A tryptophan set in a β-strand marked the binding site on the target, a DUF3224 domain-containing protein from Pseudonocardiaceae.

Target sequence: MSTNSYTVTSWDEHVVAGSDTGPHYAHAHATSTYRGVIEGTASVDYLLYYDEATAHGGQRAPGYERVEGSVAGRSGTFVLRHDVAYTANGISDRFTVVPGSATGELAGLEGSGTAASANETVPYTFDYHLPEGGTDSVDPRGGA

The starting design was an 82-residue minibinder that met the target mainly through its third helix.

Starting sequence: SEFREKLRRLVERVRRAAERGIRSPEEFESFVRSVERSFDDIVENADDEDENTKKVIAFFSRQPLRFLLAERKYELRRRLER

All structures and outcomes described here were predicted by a model, and none was verified by measurement. In each round a script edited the current lead, the best binder so far, and only improved variants were carried forward.

## Round 1

The binder received glutamine in place of Arg4, histidine in place of Arg66 and serine in place of Ala70. On the target, Arg4 had paired with Glu120, Arg66 had rested on Tyr50, and Ala70 had grazed Glu52, Ala55 and His56. For this variant, predicted binding strength shrank. No reliable pose emerged, leaving the removed salt bridge as one possible cause.

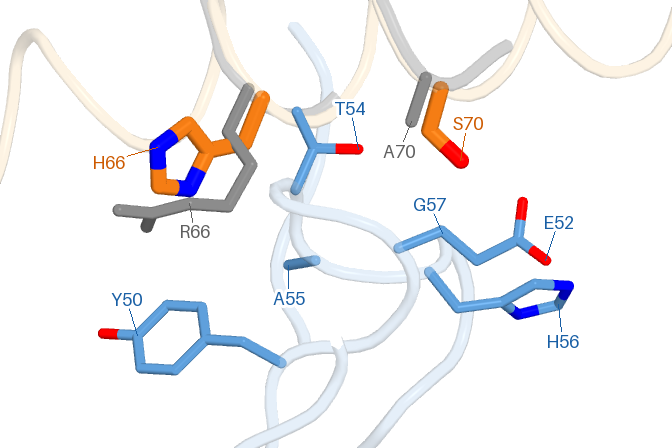
Histidine in place of Arg66 and serine in place of Ala70 near target Tyr50, Glu52 and His56, with old side chains gray, new ones orange and target residues blue. Throughout, dashed lines are the polar contacts of just the one model drawn; the discussion ignores those that don't recur across predictions.

## Round 2

Glutamine went in place of Val56, which had nestled against target Val8, Ser10 and Glu120. The edit was expected to weaken binding greatly. The binder could not be placed with confidence; a longer, polar side chain probably suited this compact, partly nonpolar patch poorly.

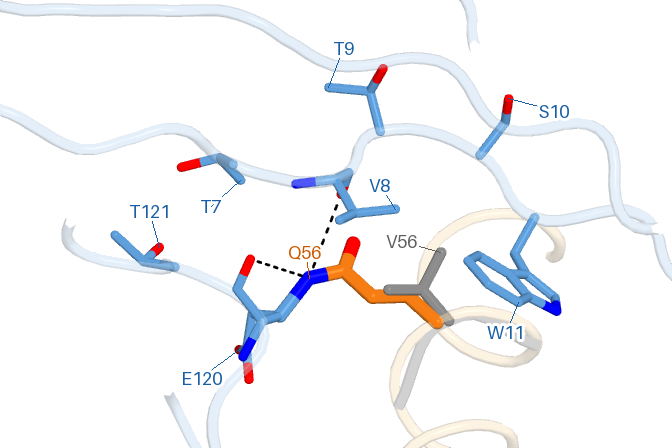
Glutamine in place of Val56, near target Val8, Ser10 and Glu120.

## Round 3

Proline went in place of Asp50, a loop residue without lasting target contact, and glycine in place of Phe67, which had covered target Ala55, Thr87 and Ala88. The pair hardly moved predicted binding. Neither new residue held a contact. Binder Gln63 gained target Tyr86 while binder Glu71 lost target His56, so gains and losses may have balanced.

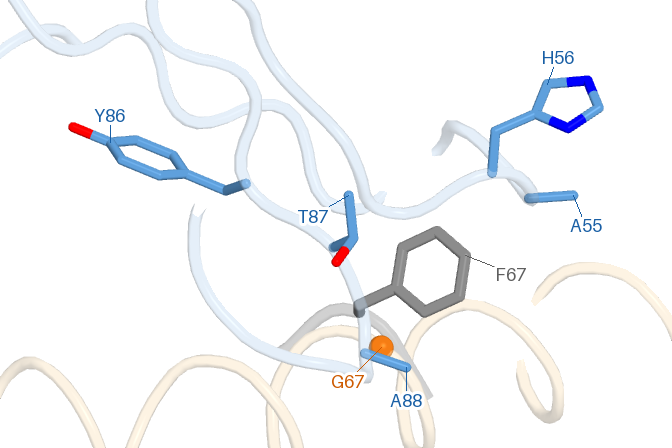
Glycine in place of Phe67, near target Ala55, Thr87 and Ala88.

## Round 4

The edits were phenylalanine in place of Gln63, which had brushed target Tyr50, Tyr86 and Thr87, and tyrosine in place of Pro64, which had met target Ala88. Set against the current lead, the variant was a weaker predicted binder. Its pose was uncertain, but two adjacent rings may have crowded the target's loop.

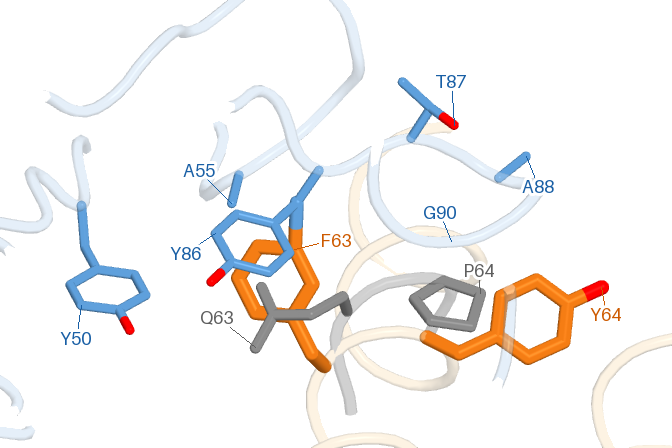
Phenylalanine in place of Gln63 and tyrosine in place of Pro64, near target Tyr86 and Ala88.

## Round 5

Lysine went in place of Ile57, which had skimmed target Glu120, and tryptophan in place of Phe60, which had sat among target Val8, Ile91, Ala118, Asn119 and Glu120. Computed binding strength shrank sharply, with no dependable pose. The larger ring perhaps overfilled this pocket, although the lysine could share the blame.

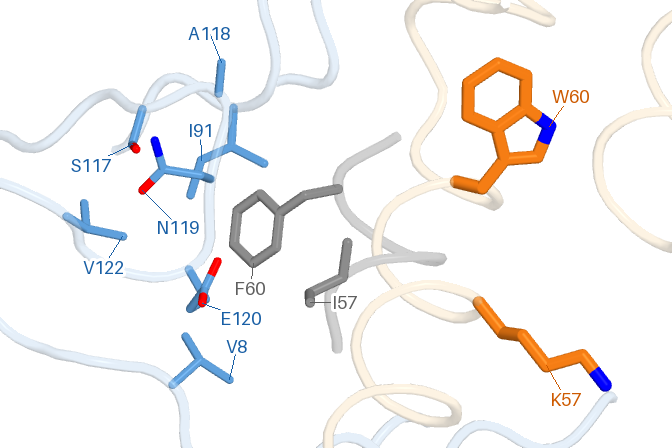
Lysine in place of Ile57 and tryptophan in place of Phe60, overlaid on the earlier pose near target Val8, Ile91 and Glu120.

## Round 6

Glycine alone went in place of Phe67, removing the ring that had lain over target Ala55, Thr87 and Ala88. The edit was expected to improve binding, and the variant became the current lead. Gly67 only grazed Thr87 and Ala88, and binder Glu71 lost target His56. However, binder Lys55 formed a salt bridge with target Asp12, and binder Gln63 settled against target Tyr86. Shedding the ring probably let the helix seat better, a benefit that Pro50 had apparently cancelled in round 3.

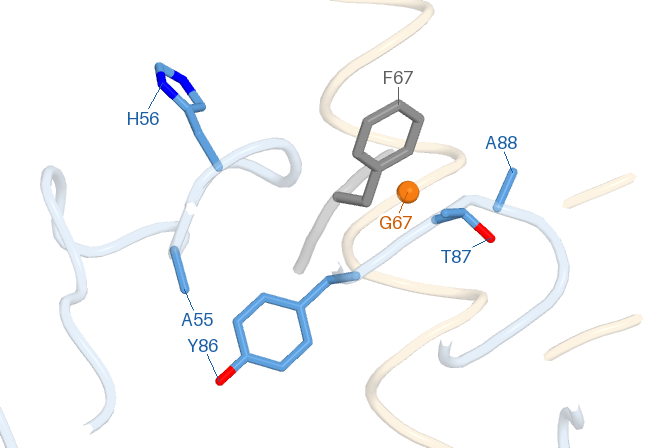
Glycine in place of Phe67, near target Ala55, Tyr86 and Ala88.

## Round 7

Aspartate went in place of Glu71, now in faint contact with target Ala88. The edit made little difference to modelled binding. The shorter acid kept the charge and the marginal contact, which likely explained the tie.

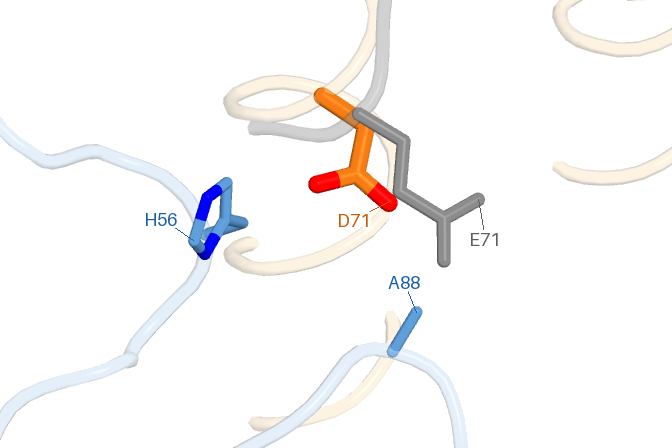
Aspartate in place of Glu71, near target His56 and Ala88.

## Round 8

Alanine went in place of Glu12, a first-helix residue with no regular target partner. Beside the current lead, the variant was an equivalent predicted binder. Ala12 also stayed clear, and a new hydrogen bond from binder Arg15 to the backbone of target Ala88 brought no evident benefit.

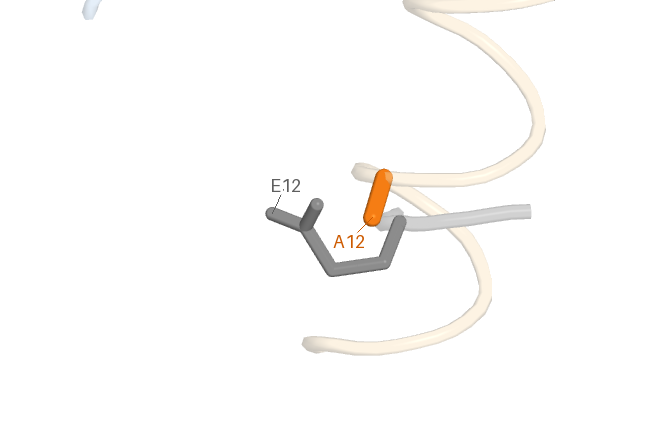
Alanine in place of Glu12, with no target residue close enough to draw.

## Round 9

Serine went in place of Pro64, which now leaned on target Gly90. For this variant, predicted binding strength persisted. Ser64 only brushed target Thr87, Ala88 and Gly90; relief of proline's strain on the helix may have offset the looser fit.

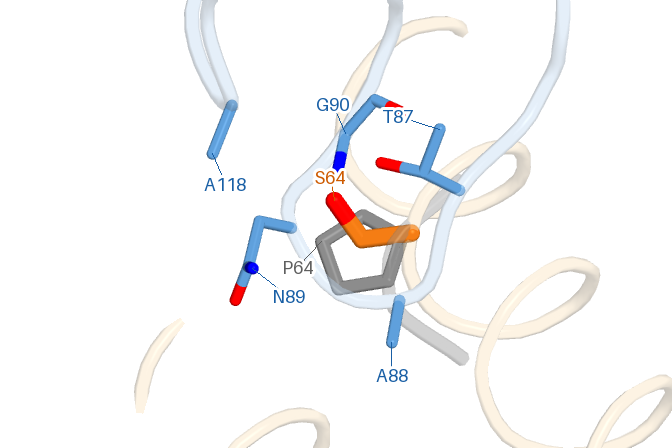
Serine in place of Pro64, near target Thr87, Ala88 and Gly90.

## Round 10

The binder received asparagine in place of Arg4, tyrosine in place of Gly67 and methionine in place of Glu71. Arg4 had paired with target Glu120, while the other two had lightly met the target's loop around Ala88. The combination was expected to weaken binding severely. No trustworthy pose remained. The removed salt bridge and renewed bulk at position 67 were plausible causes, but neither was isolated.

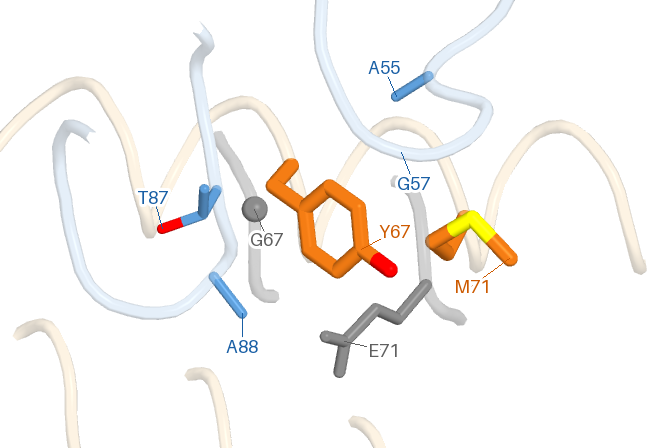
Tyrosine in place of Gly67 and methionine in place of Glu71, near target Ala55, Thr87 and Ala88.

## Round 11

Arginine went in place of Lys73, the salt-bridge partner of target Glu52. The exchange scarcely shifted computed binding. Arg73 kept the bridge and added packing against Glu52, suggesting that either positive side chain would serve.

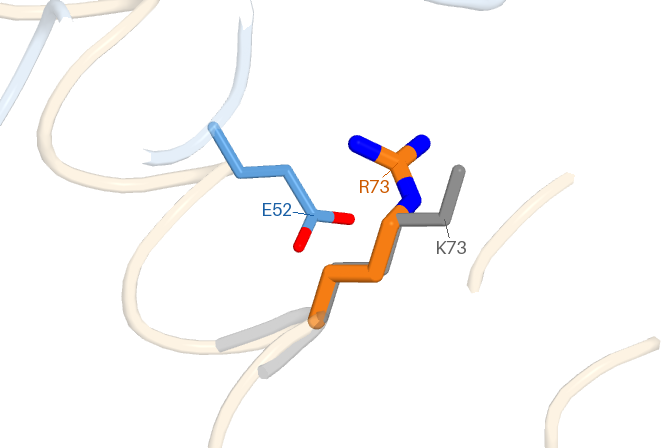
Arginine in place of Lys73 beside target Glu52, with the old binder overlaid on the new pose.

## Round 12

Leucine went in place of Ile57, at the fringe of target Glu120, and isoleucine in place of Pro64, against target Gly90. Set against the current lead, the variant was a stronger predicted binder, and both edits were kept. Leu57 remained peripheral, whereas Ile64 spanned target Ala88, Gly90 and Ala118. Binder Phe59 also reached target Leu48, and binder Gln63 hydrogen-bonded to target Tyr50. Fuller nonpolar packing at position 64 was a likely reason, though neither edit was tested alone.

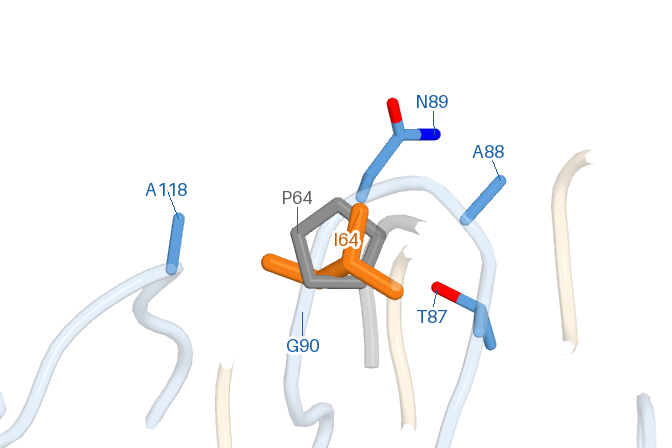
Isoleucine in place of Pro64, near target Ala88, Gly90 and Ala118.

## Round 13

The edits were isoleucine in place of Gln63, glycine in place of Ala70 and aspartate in place of Glu71. Gln63 had hydrogen-bonded to target Tyr50 and His56 and rested on Tyr86; Ala70 had met target Ala55, and Glu71 had grazed target Ala88. Predicted binding strength grew, and all three edits entered the current lead.

Ile63 lay against target Tyr86 and Gly90, Gly70 skimmed target Ala55 and His56, and Asp71 hydrogen-bonded to that histidine. Binder Arg62 gained a salt bridge to target Glu13 and a hydrogen bond to Tyr50. Binder Tyr74 replaced Arg66 against target His56, and binder Phe60 lost target Val8. Neighbors had seemingly taken over the glutamine's polar roles. Aspartate alone had been neutral in round 7, so any benefit from it probably depended on its new surroundings.

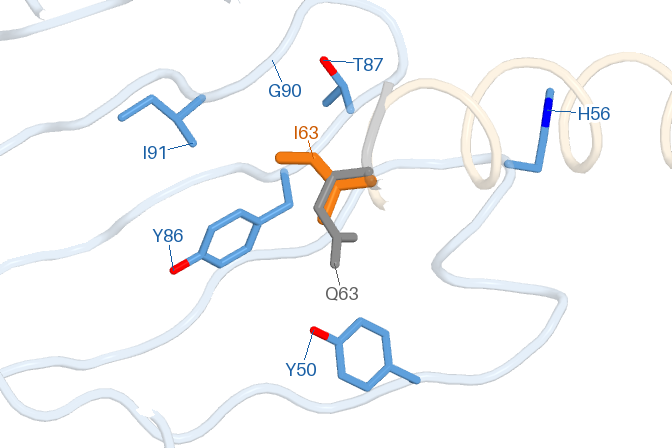
Isoleucine in place of Gln63, near target Tyr50, Tyr86 and Gly90.

## Round 14

Aspartate went in place of Glu75, which had made no lasting target contact. The edit was expected to leave binding as it was. Asp75 found no partner either, consistent with a position outside the interface.

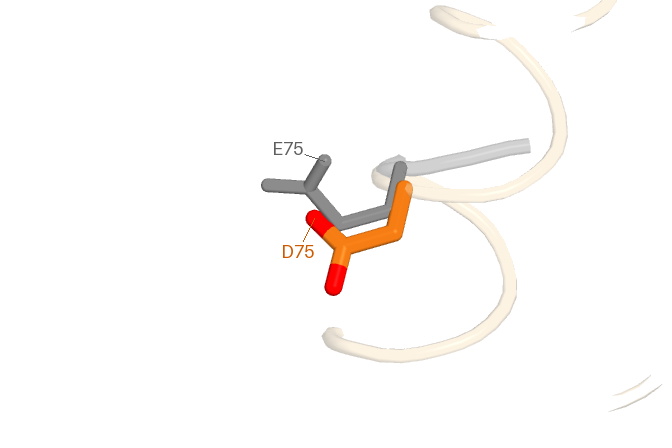
Aspartate in place of Glu75, with no target residue within drawing range.

## Round 15

Arginine went in place of both Glu5, which had no regular target partner, and Leu57, which had brushed target Glu120. The pair merited attention because it impaired modelled binding. Arg5 stayed unengaged and Arg57 formed a salt bridge with Glu120, but binder Ile64 lost target Gly90 and Ala118, and binder Arg66 lost target Ala55. The new ion pair may have drawn the helix away from more useful packing.

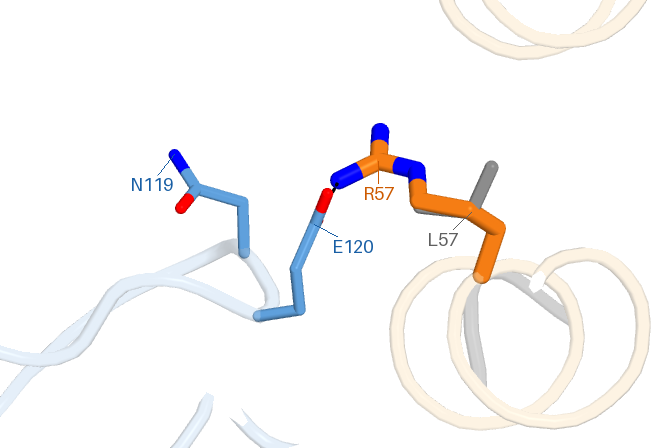
Arginine in place of Leu57, near target Asn119 and Glu120.

## Round 16

The binder received valine in place of Asp47, glycine in place of Leu57 and histidine in place of Phe59. Asp47 had held no target contact, Leu57 had skimmed target Glu120, and Phe59 had pressed against target Trp11 and Leu48. Beside the current lead, the variant was a far weaker predicted binder.

Val47 and Gly57 lacked partners, while His59 kept Trp11, adding a hydrogen bond, but lost Leu48. Binder Phe60 traded target Ala118 for Val8, and binder Arg62 released target Glu13 and Tyr50. A more polar ring and a helix loosened by glycine could both have contributed.

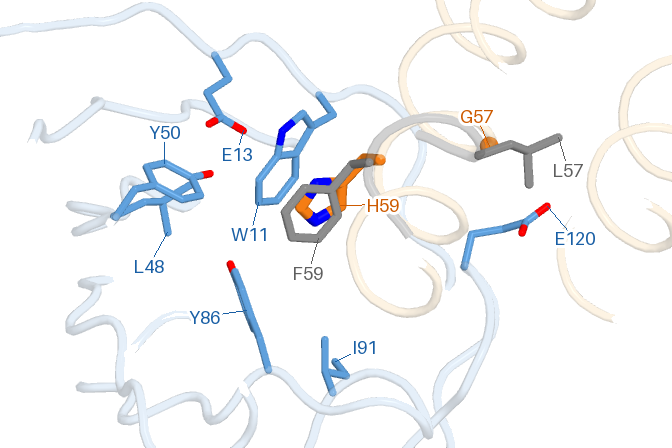
Histidine in place of Phe59 and glycine in place of Leu57, near target Trp11, Leu48 and Glu120.

## Round 17

Glutamate went in place of Phe59, the partner of target Trp11 and Leu48, and methionine in place of Ile64, the partner of target Ala88, Gly90 and Ala118. Computed binding strength fell steeply, and the model found no convincing pose. A charge facing nonpolar side chains was probably costly, although methionine's share was unknown.

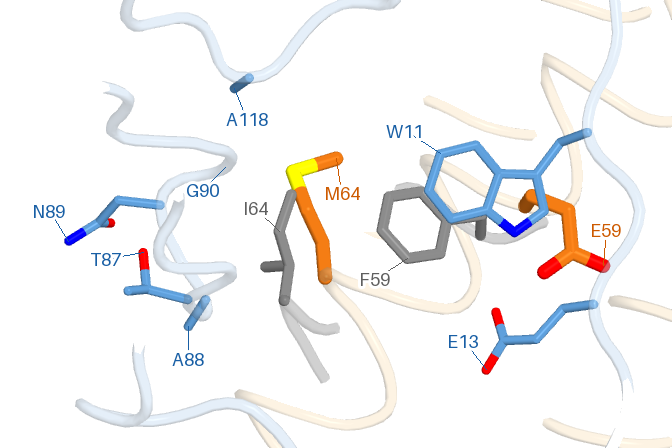
Glutamate in place of Phe59 and methionine in place of Ile64, near target Trp11, Glu13 and Ala88.

## Round 18

Serine went in place of Leu68, which had rested on target Ala88. The edit was expected to weaken binding. Ser68 hardly reached Ala88, and binder Arg66 lost target Ala55. Binder Arg15 gained a hydrogen bond to the Ala88 backbone, apparently too little to repay the lost packing.

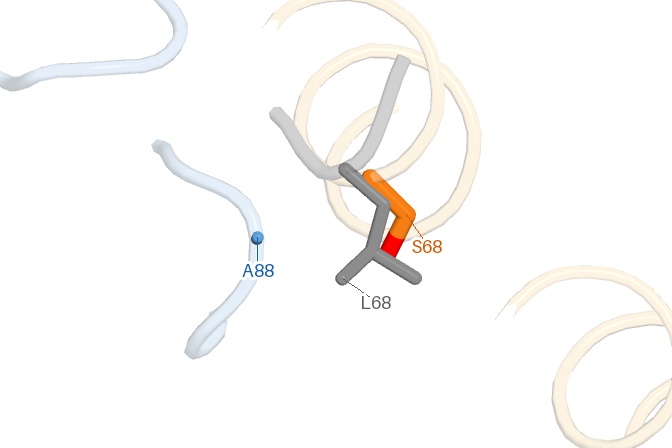
Serine in place of Leu68, beside target Ala88.

## What the target favored

The best design came from round 13 and was predicted to bind far better than the start, in a confidently modelled pose. It carried Leu57, Ile63, Ile64, Gly67, Gly70 and Asp71.

Final sequence: SEFREKLRRLVERVRRAAERGIRSPEEFESFVRSVERSFDDIVENADDEDENTKKVLAFFSRIILRGLLGDRKYELRRRLER

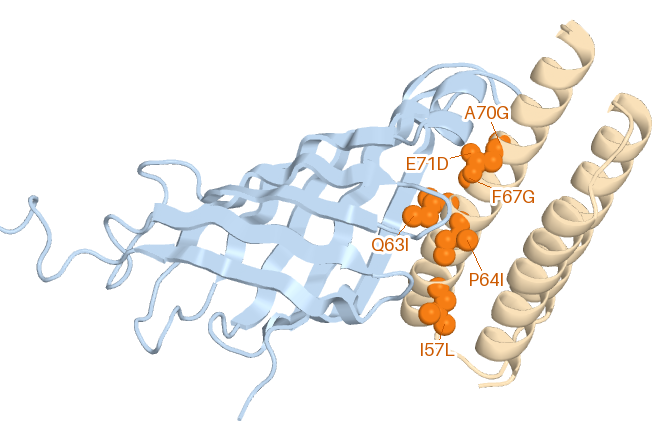
The final complex, with the target pale blue, the binder pale orange and side chains that differ from the start as orange spheres.

The predictions favored a helix with a closely fitted nonpolar face. Binder Val56 and Phe59 covered the strands around target Trp11, and binder Phe60 lay against target Ile91 and Ala118. Aliphatic side chains at binder positions 63, 64 and 68 lined the target from Tyr86 to Gly90, with glycine preferred over phenylalanine at 67. Around this face, positive binder residues at 4, 62 and 73 met target Glu120, Glu13 and Glu52, respectively, while binder Asp71 and Tyr74 held target His56.

Single edits argued against polar replacements at binder positions 56 and 68. Combined edits argued, less certainly, against removing Arg4, enlarging Phe60, making position 59 polar, or placing positive charge at 57 or aromatic rings at 63 and 64. An added hydrogen bond or salt bridge was generally a poor predicted trade for established nonpolar packing.